Designing a nanobody against a Lactobacillus antitoxin

The binder covered a largely polar patch of short helices and connecting loops in the N-terminal half of its target, the antitoxin subunit of a Lactobacillus toxin-antitoxin system. The sequence used may represent one domain of that protein.

Target sequence: MTESIKTPTVAETINDEYLQPLGLSTTDLAQAIHVPAARIKDILHGSQEITADISLRLAKFFGVSDAYFLNLQSDIDLRDAKKHLSRDLSAIKPFTEVQAKNKESLN

Starting nanobody (VHH), 113 residues: EVQLVESGGGVVQPGGSLRLSCVASRIIFDIDIMAWYRQTPGNQRDWLATIRSSGRTNYADSVKGRFTVSRDNAKNTVYLQMNSLRPEDTALYYCRDQDDGYWGQGTLVTVSS

Here is the predicted structure of the unmutated complex.
């Protein structure tokens, strides 16, 4: 079976694009940013989301903007949600479209 | 305590194949993210492949399409299938527990004609 390549999660991005190329383990990261190892492990395994405090700590350690990882998480979450909600979203009409039709019918 | 033991290294001709194995202790292995690295003399260890407990994988560009990582949780074993081997793949290959940072002792792969 060939799996289609999809956008990595924020956890996969941190691990695969930052930690592993730098030779850093989960526990190395936890120690470096002063967070309990269990919490970082949960984040890197995808069972806990990035919070503002974690994003700030990661940003300081990796030298990126304060919200970089929080924004990355949000972008991925939005992208995934759009895939699952595409039919439901297409059924929602913009307010301006609903307002225009209401005015038209009142003639 | 966690111990990682790699095996399956050896001498192979260019274009050949090898399968490496890494046996880990049961307590940590079933949950942890596992990885393969390699090292040539005088250089840092280079990341090659990652496998998560779920079976999801990722690869360094240099080995994508040629190497496949897999795991058998019942045997506490991670595998690295290496195909289309080249002389530049000659290195000491290490298994790593990515969560705890533990390394195996390494297994030597030599690709030469």
């Amino acid at each position: 079976m060939t799996e289609s390549i999809k956008t990595p999660t924020v956890a996969e991005t941190i691990n695969d694009e930052y930690l592993q190329p730098l030779g850093l383990s989960t526990t190395d990261l936890a120690q470096a940013i002063h967070v309990p190892a269990a919490r970082i492990k949960d984040i890197l395994h995808g069972s806990q989301e990035i919070t503002a405090d974690i994003s700030l700590r990661l940003a300081k350690f990796f030298g990126v903007s304060d919200a970089y990882f929080l924004n990355l998480q949000s972008d991925i979450d939005l992208r995934d949600a759009k895939k699952h909600l595409s039919r439901d979203l297409s059924a929602i009409k913009p307010f301006t479209e609903v307002q225009a039709k209401n005015k038209e019918s009142l003639n | 305590e966690v111990q990682l033991v790699e095996s399956g290294g050896g001498v192979v001709q260019p274009g050949g194949s090898l399968r490496l194995s890494c046996v880990a202790s049961r307590i940590i292995f079933d949950i942890d993210i596992m990885a393969w690295y390699r090292q040539t003399p005088g250089n840092q260890r280079d990341w090659l492949a990652t496998i998560r407990s779920s079976g999801r994988t990722n690869y360094a560009d240099s080995v994508k399409g040629r190497f496949t990582v897999s795991r058998d949780n019942a045997k506490n074993t991670v595998y690295l299938q290496m195909n289309s081997l080249r002389p530049e793949d000659t290195a000491l290959y290490y298994c790593r527990d990515q969560d705890d940072g533990y390394w195996g002792q390494g297994t030597l792969v030599t690709v030469s004609s």

Residues are numbered sequentially along each chain, without an antibody numbering scheme. In the starting model, CDR2 faced the target helix bearing E12 and D16, framework residues Y37 and W47 met target Q20, and CDR1 lay by target K41 and H45. CDR3 followed the target loop from G23 into the helix beginning at T26.

All structures were computed, and every effect on binding is an estimate that no experiment has tested. Each step altered the parent sequence, meaning the best design up to that point.

Step 1. Q98L in the binder gave what was predicted to be a far poorer binder than the parent sequence. Q98, in CDR3, had hydrogen bonded to target N15, Q20 and the L24 backbone, while its main chain paired with that of target T26. The variant could not be placed reliably on the target. Leucine is similar in size but lacks the amide, so this site probably needed polar bonding. The substitution was dropped.

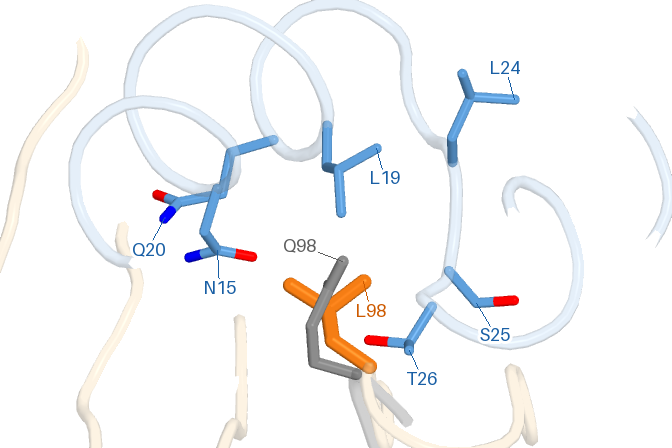
Q98L near target N15, Q20, L24 and T26, with the old side chain gray, the new one orange and target residues blue. The close-ups each come from a single predicted structure, whose polar contacts are dashed; the text follows the consensus of the predictions, so the two can differ.

Step 2. I31M, I33Y and T50R together seemed to enhance predicted affinity. In CDR1, I31 had grazed target K41 and H45, whereas M31 made no lasting contact. I33 had rested on target H45; the larger Y33 lay against target N15 and L44 and hydrogen bonded to the L44 backbone. In CDR2, T50 had bonded to target Q20, while R50 formed a salt bridge with target D16. Binder R52 also gained a salt bridge to target E12, although binder D32 lost its own to target K41. This step alone could not apportion the credit. All three substitutions entered the parent sequence.

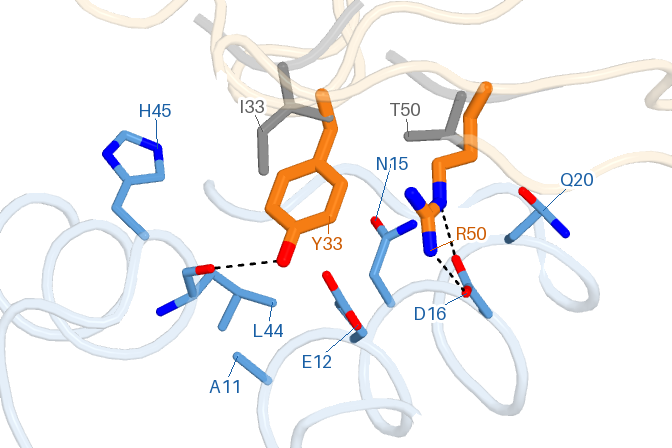
I33Y and T50R with target E12, N15, D16, Q20, L44 and H45.

Step 3. Consider R96P, which greatly worsened predicted binding. R96, in CDR3, had hydrogen bonded to the backbone of target G23, and the variant had no dependable docked position. Proline cannot donate that bond and restricts the main chain, so either the lost contact or a distorted loop could have been responsible. R96 stayed.

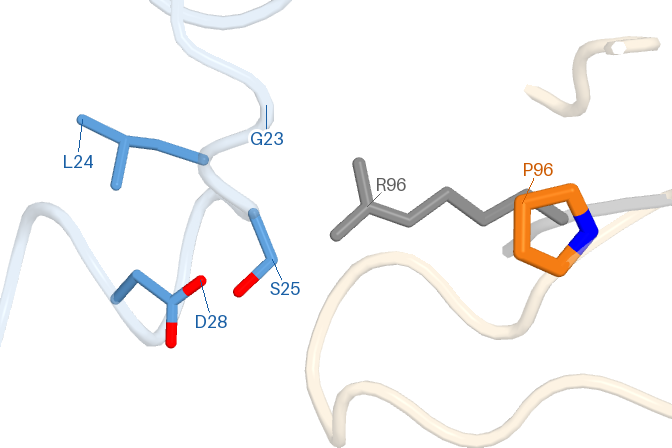
R96P, overlaid on the parent's pose, beside target G23, L24, S25 and D28.

Step 4. Of the two, the parent sequence and the R50T variant, the better predicted binder was the parent. Reverting this CDR2 position removed the salt bridge to target D16 and left a short threonine that only brushed target N15 and Q20. Binder Y37 gained hydrogen bonds to target Q20, evidently without making up the loss. Arginine's reach and charge thus appeared useful in their own right, and R50 was kept.

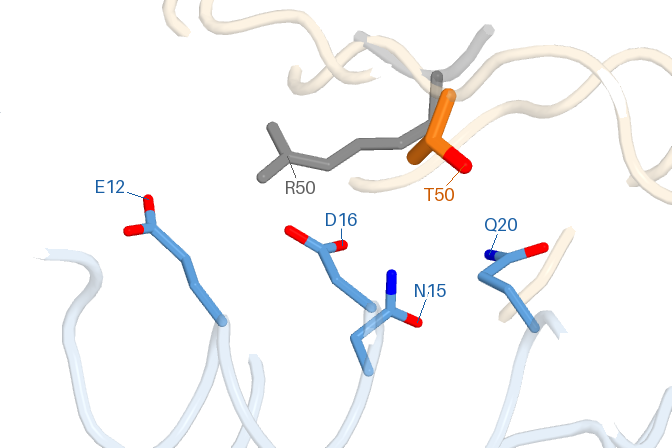
R50T facing target E12, N15, D16 and Q20.

Step 5. The binder carrying D99E was predicted to roughly match the parent sequence. Like aspartate, glutamate at this CDR3 position hydrogen bonded to target H45 and kept the main-chain pairing with target T26 and T27; it also packed against H45. The extra methylene was probably tolerated because the carboxylate and backbone bonds survived. With no clear gain, D99 remained.

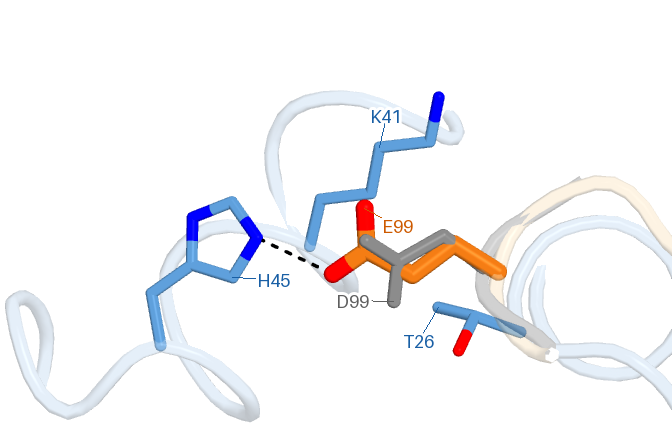
D99E among target T26, K41 and H45.

Step 6. D32H, R56F and D100Q in the binder made a much weaker predicted partner than the parent sequence. D32 in CDR1 had leaned on target H45, R56 in CDR2 had formed a salt bridge with target E12, and D100 in CDR3 had bonded to target T27 and paired with target K41. No convincing complex emerged. Removing complementary charges on opposite sides of the site was a plausible cause, though no single substitution could be blamed. None was kept.

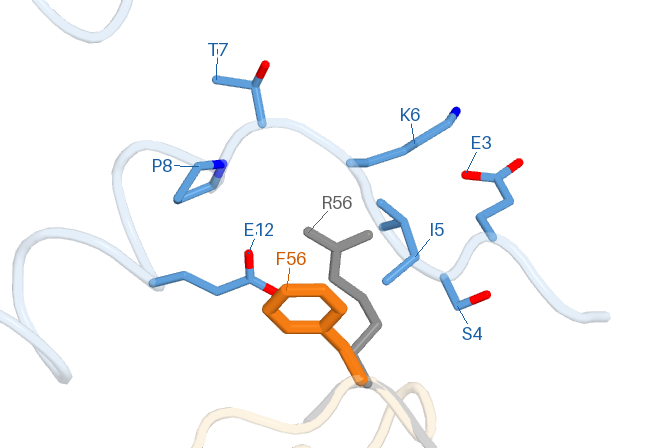
R56F, overlaid on the parent's pose, near target K6, T7, P8 and E12.

Step 7. D30Y, R52H and D100A seemed to diminish predicted affinity sharply. D30 in CDR1 had hardly met target H45, but R52 in CDR2 had linked the target's E12 carboxylate to its L44 backbone. The variant's placement was uncertain. Histidine is shorter and mostly neutral, and alanine cannot reproduce the bonds from D100 to target T27 and K41, so either could have contributed. The set was discarded.

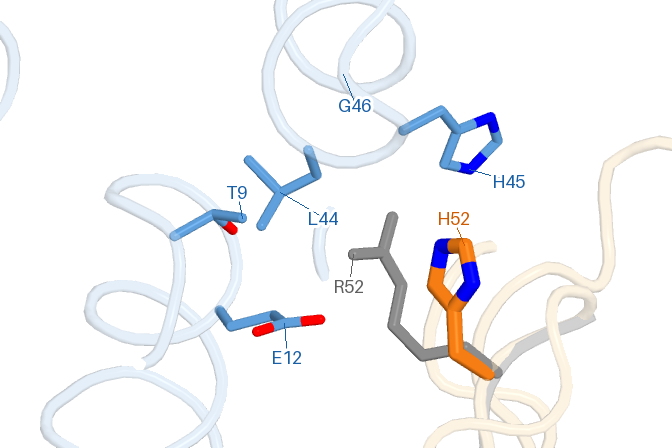
R52H, overlaid on the parent's pose, with target T9, E12, L44 and H45.

Step 8. Consider R52Q, D99A and G101S, which together made modelled binding far worse. No trustworthy arrangement was found. Glutamine lacked the charge R52 had offered target E12, and alanine lacked the carboxylate D99 had offered target H45. G101 in CDR3 had only skimmed target S25, though serine might have constrained the loop. These effects could not be separated, and the parent was retained.

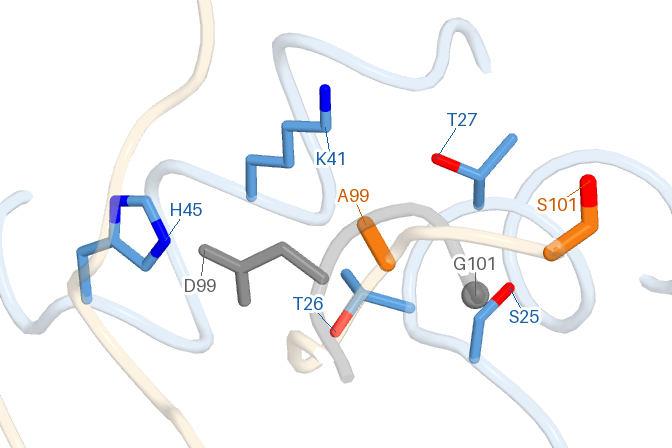
D99A and G101S, overlaid on the parent's pose, along target S25, T26, T27, K41 and H45.

Step 9. Between the parent sequence and the variant with D30E, Y33R and R52K, the parent was by far the better predicted binder. The variant did not dock convincingly. D30 had been peripheral, but Y33 and R52 had both bonded to the target's L44 backbone. Lysine preserved the charge at 52 without arginine's broad hydrogen-bonding head, while R33 replaced a ring with another cation, perhaps crowding like charges. None carried forward.

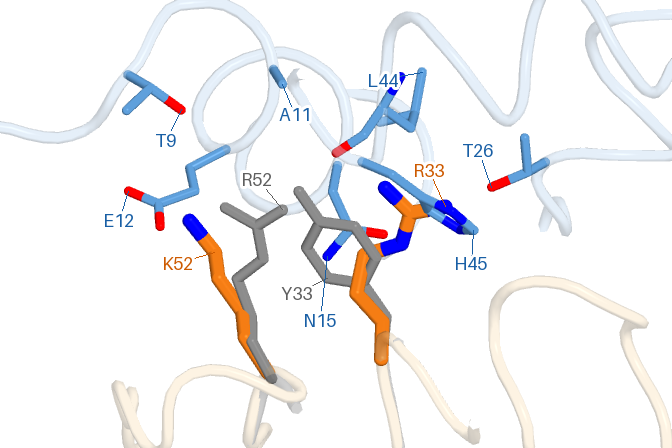
Y33R and R52K, overlaid on the parent's pose, near target E12, N15, L44 and H45.

Step 10. The binder carrying Y33I was predicted to fall far short of the parent sequence. This reversion removed the ring that had lain against target N15 and L44 and the hydroxyl able to reach the L44 backbone, and the binding mode became uncertain. Isoleucine had been workable in the starting design, so the need for tyrosine may have depended on neighbors such as binder R50. Y33 stayed.

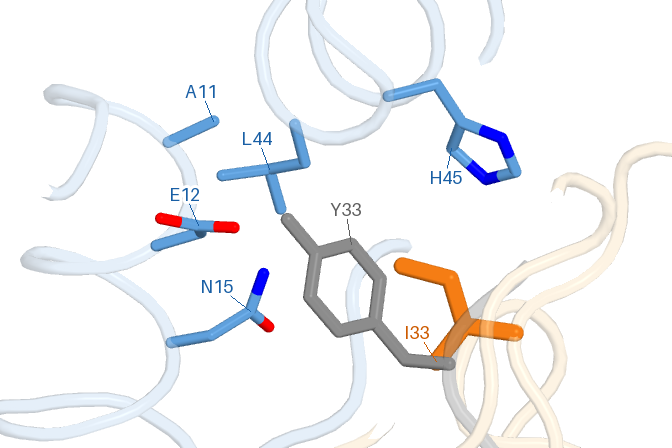
Y33I beside target A11, E12, N15, L44 and H45.

Step 11. R52S in the binder yielded a far poorer predicted binder than the parent sequence. Serine still touched and hydrogen bonded to target E12, but the salt bridge and the bond to the target's L44 backbone were gone. Binder Y33 also stopped packing against that leucine. A small polar group apparently could not replace a long, charged one spanning two helices, and R52 was retained.

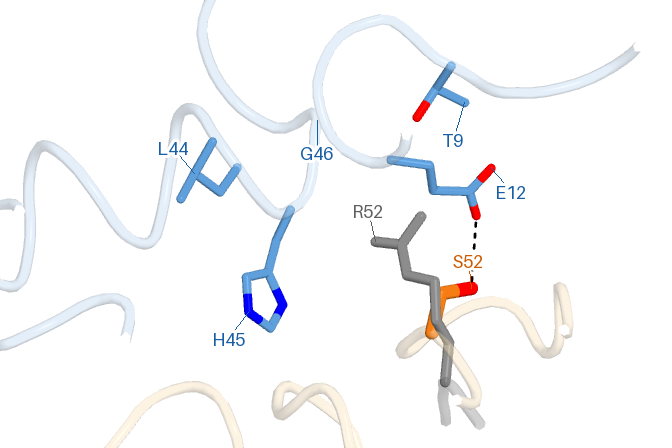
R52S with target T9, E12, L44 and H45.

Step 12. Y33S, R50T and R56I seemed to lower predicted affinity greatly, and no reliable complex was obtained. Serine removed the ring beside target N15 and L44, while the CDR2 substitutions removed the charges facing target D16 and E12. R50T had already been unfavorable alone; the larger drop suggested an added cost from one or both of the others. All were dropped.

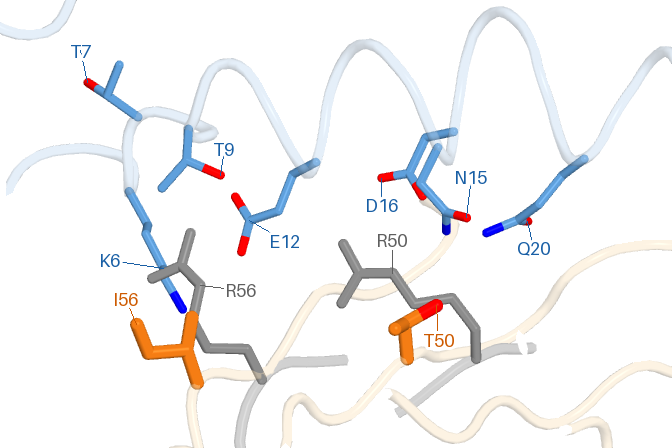
R56I and R50T near target T9, E12, N15, D16 and Q20.

Step 13. Consider F29L, Y33T and R50T, which left predicted binding much worse. Position 29 in CDR1 made no persistent target contact with either side chain. The threonines at 33 and 50 merely grazed target H45 and Q20, respectively, and seemed too short to reach the former partners, target L44 and D16. An effect of L29 on loop shape could not be excluded. The parent stood.

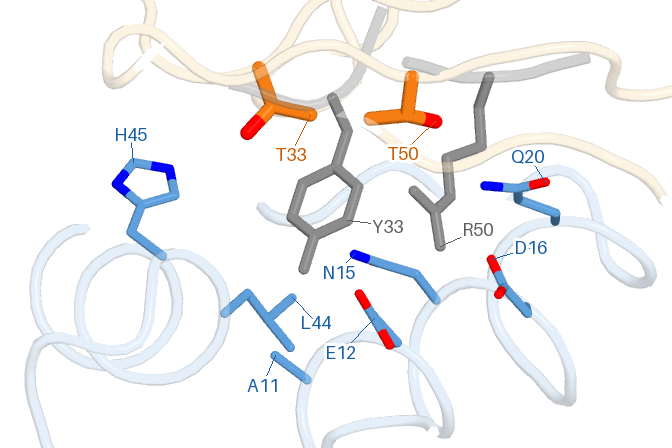
Y33T and R50T opposite target N15, D16, Q20, L44 and H45.

Step 14. Of the parent sequence and the variant with Y33V, R96Y and D99L, the predictions strongly favored the parent. The variant had no well-defined position on the target. The replaced residues had hydrogen bonded to the target's L44 backbone, G23 backbone and H45, respectively, and greasier side chains probably suited these polar partners poorly. Their separate costs were unknown, and none was adopted.

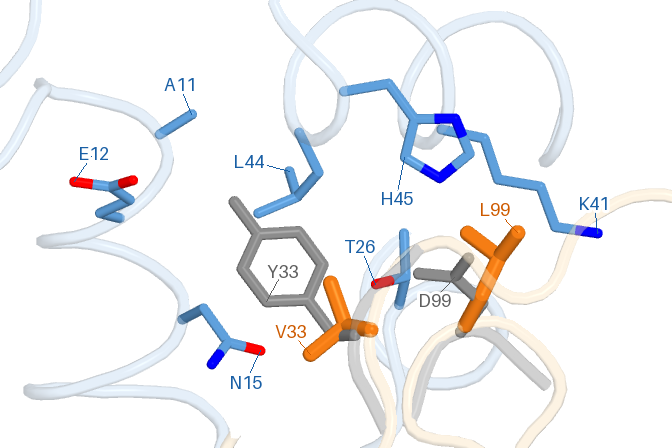
D99L and Y33V, overlaid on the parent's pose, near target N15, T26, K41, L44 and H45.

Step 15. The binder carrying Y33M was predicted to underperform the parent sequence by a wide margin. Methionine packed against target N15 and H45 but neither rested on target L44 nor bonded to its backbone. Binder R52 also lost its packing against target E12. Hydrophobic bulk thus seemed insufficient, although ring and hydroxyl were never tested separately. Y33 was kept.

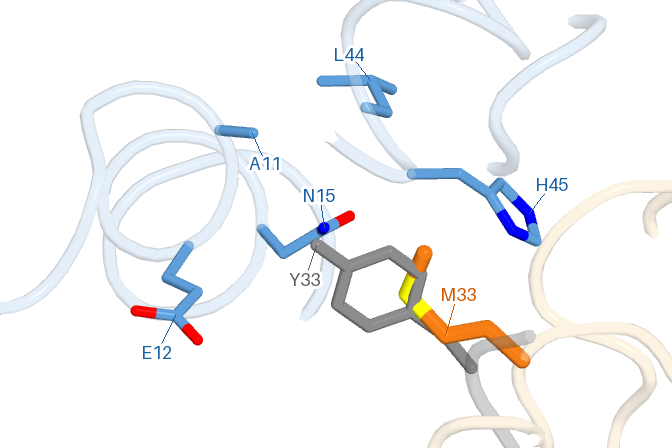
Y33M among target E12, N15, L44 and H45.

Step 16. D30E, S54N and G101R in the binder gave a poorer predicted binder than the parent sequence. Neither E30 nor N54, in CDR2, held a target contact. R101 went well beyond glycine's light touch on target S25, packing on target T27 and D28 and forming a salt bridge with the latter. However, binder D99 lost its main-chain pairing with target T26 and T27, and binder D100 its bond to T27. The new salt bridge may have come at the expense of CDR3's fit. The set was rejected.

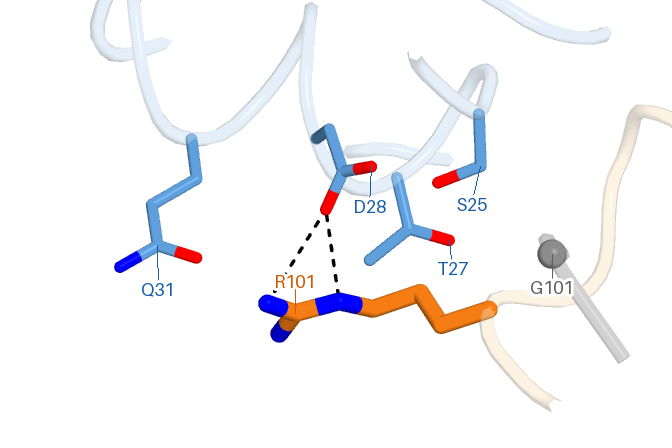
G101R beside target S25, T27, D28 and Q31.

Step 17. R52M seemed to reduce predicted affinity severely. Methionine offers length without charge or a hydrogen-bond donor, and it only brushed target E12 and L44. Binder R50 picked up a salt bridge to that glutamate, but binder Y33 lost its bond to the target's L44 backbone. As with serine, the result suggested that R52 both bound the target and supported Y33. Arginine remained.

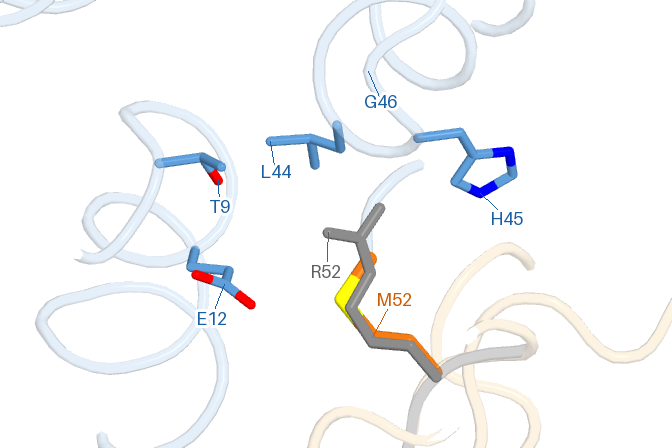
R52M near target T9, E12, L44 and H45.

Step 18. Consider D30L, which improved predicted binding. D30 had lain at the rim of the site, just reaching target H45, and L30 made no consistent target contact. Elsewhere, binder Y37 regained its bond to the target's Q20 backbone, binder R50 packed on Q20 and binder N58 on target D16, while binder R56 lost its packing on target E12. The leucine's own contacts did not explain the gain; an indirect effect through CDR1 was possible. L30 entered the parent sequence.

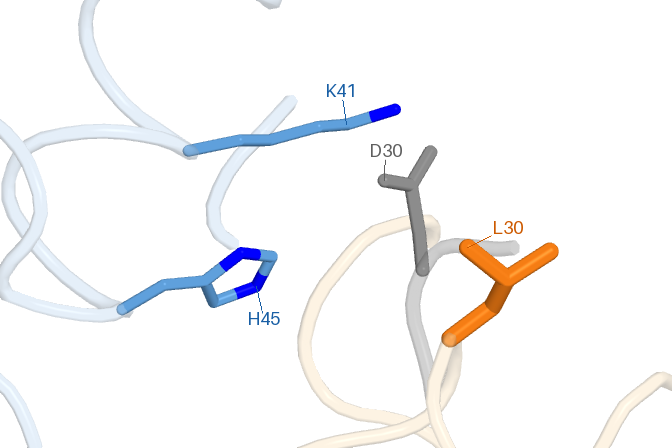
D30L with target K41 and H45.

Step 19. Of the new parent sequence and the variant with R50K, R96T and D99A, the parent was much the stronger predicted binder. No credible docking resulted. Lysine might still have paired with target D16, but threonine was probably too short to reach the target's G23 backbone, and alanine could not offer a side-chain bond to target H45. The loss could not be assigned to one substitution, and all were discarded.

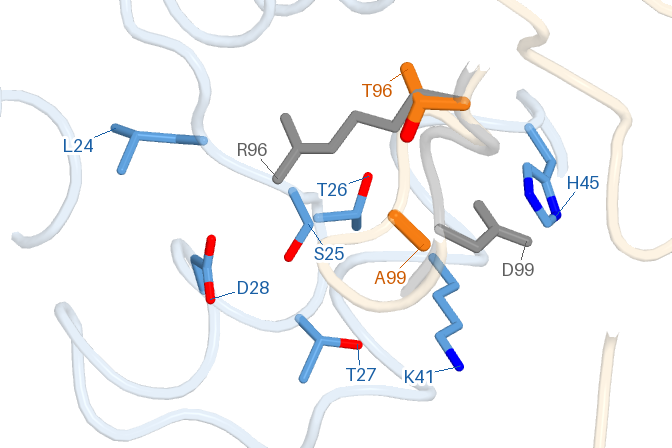
D99A and R96T, overlaid on the parent's pose, along target L24, T26, T27, D28, K41 and H45.

The best design overall came from step 18 and carried D30L, I31M, I33Y and T50R. It was predicted to bind better than the starting nanobody, with a confidently modelled interface.

Final sequence: EVQLVESGGGVVQPGGSLRLSCVASRIIFLMDYMAWYRQTPGNQRDWLARIRSSGRTNYADSVKGRFTVSRDNAKNTVYLQMNSLRPEDTALYYCRDQDDGYWGQGTLVTVSS

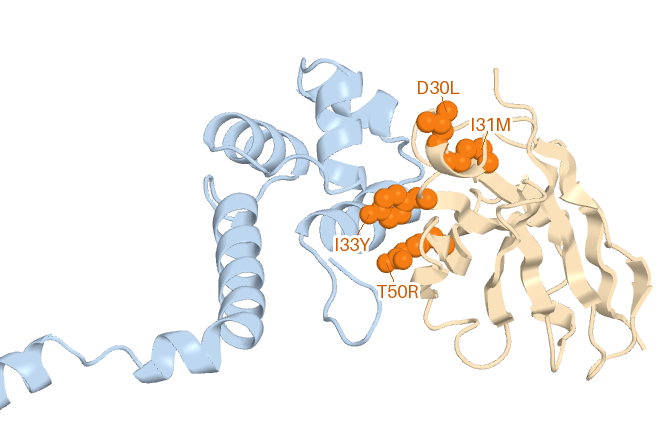
The whole final complex, with the target pale blue, the binder pale orange and the side chains that differ from the start as orange spheres.

For this target, the predictions favored long, positive side chains facing its acidic helix: binder R50 for target D16 and binder R52 for target E12, with R56 alongside, though R56 was never changed alone. Binder Y33 joined R52 in bonding to the target's L44 backbone. Around target Q20, they favored the amide of binder Q98, accompanied by the unvaried framework residues Y37 and W47. In the rest of CDR3, they favored R96 at the target's G23 backbone, either acidic residue at 99 for target H45, and intact main-chain pairing with target T26 and T27. Binder D100 complemented target K41, although its contribution was not isolated. Away from direct contact, leucine was preferred to aspartate at binder position 30.

The predictions disfavored shortening or neutralizing the arginines at 50 and 52, replacing Y33 with an aliphatic residue, and placing proline at 96 or leucine at 98. They also suggested avoiding new contacts that come with a loss of CDR3's backbone bonds to the target.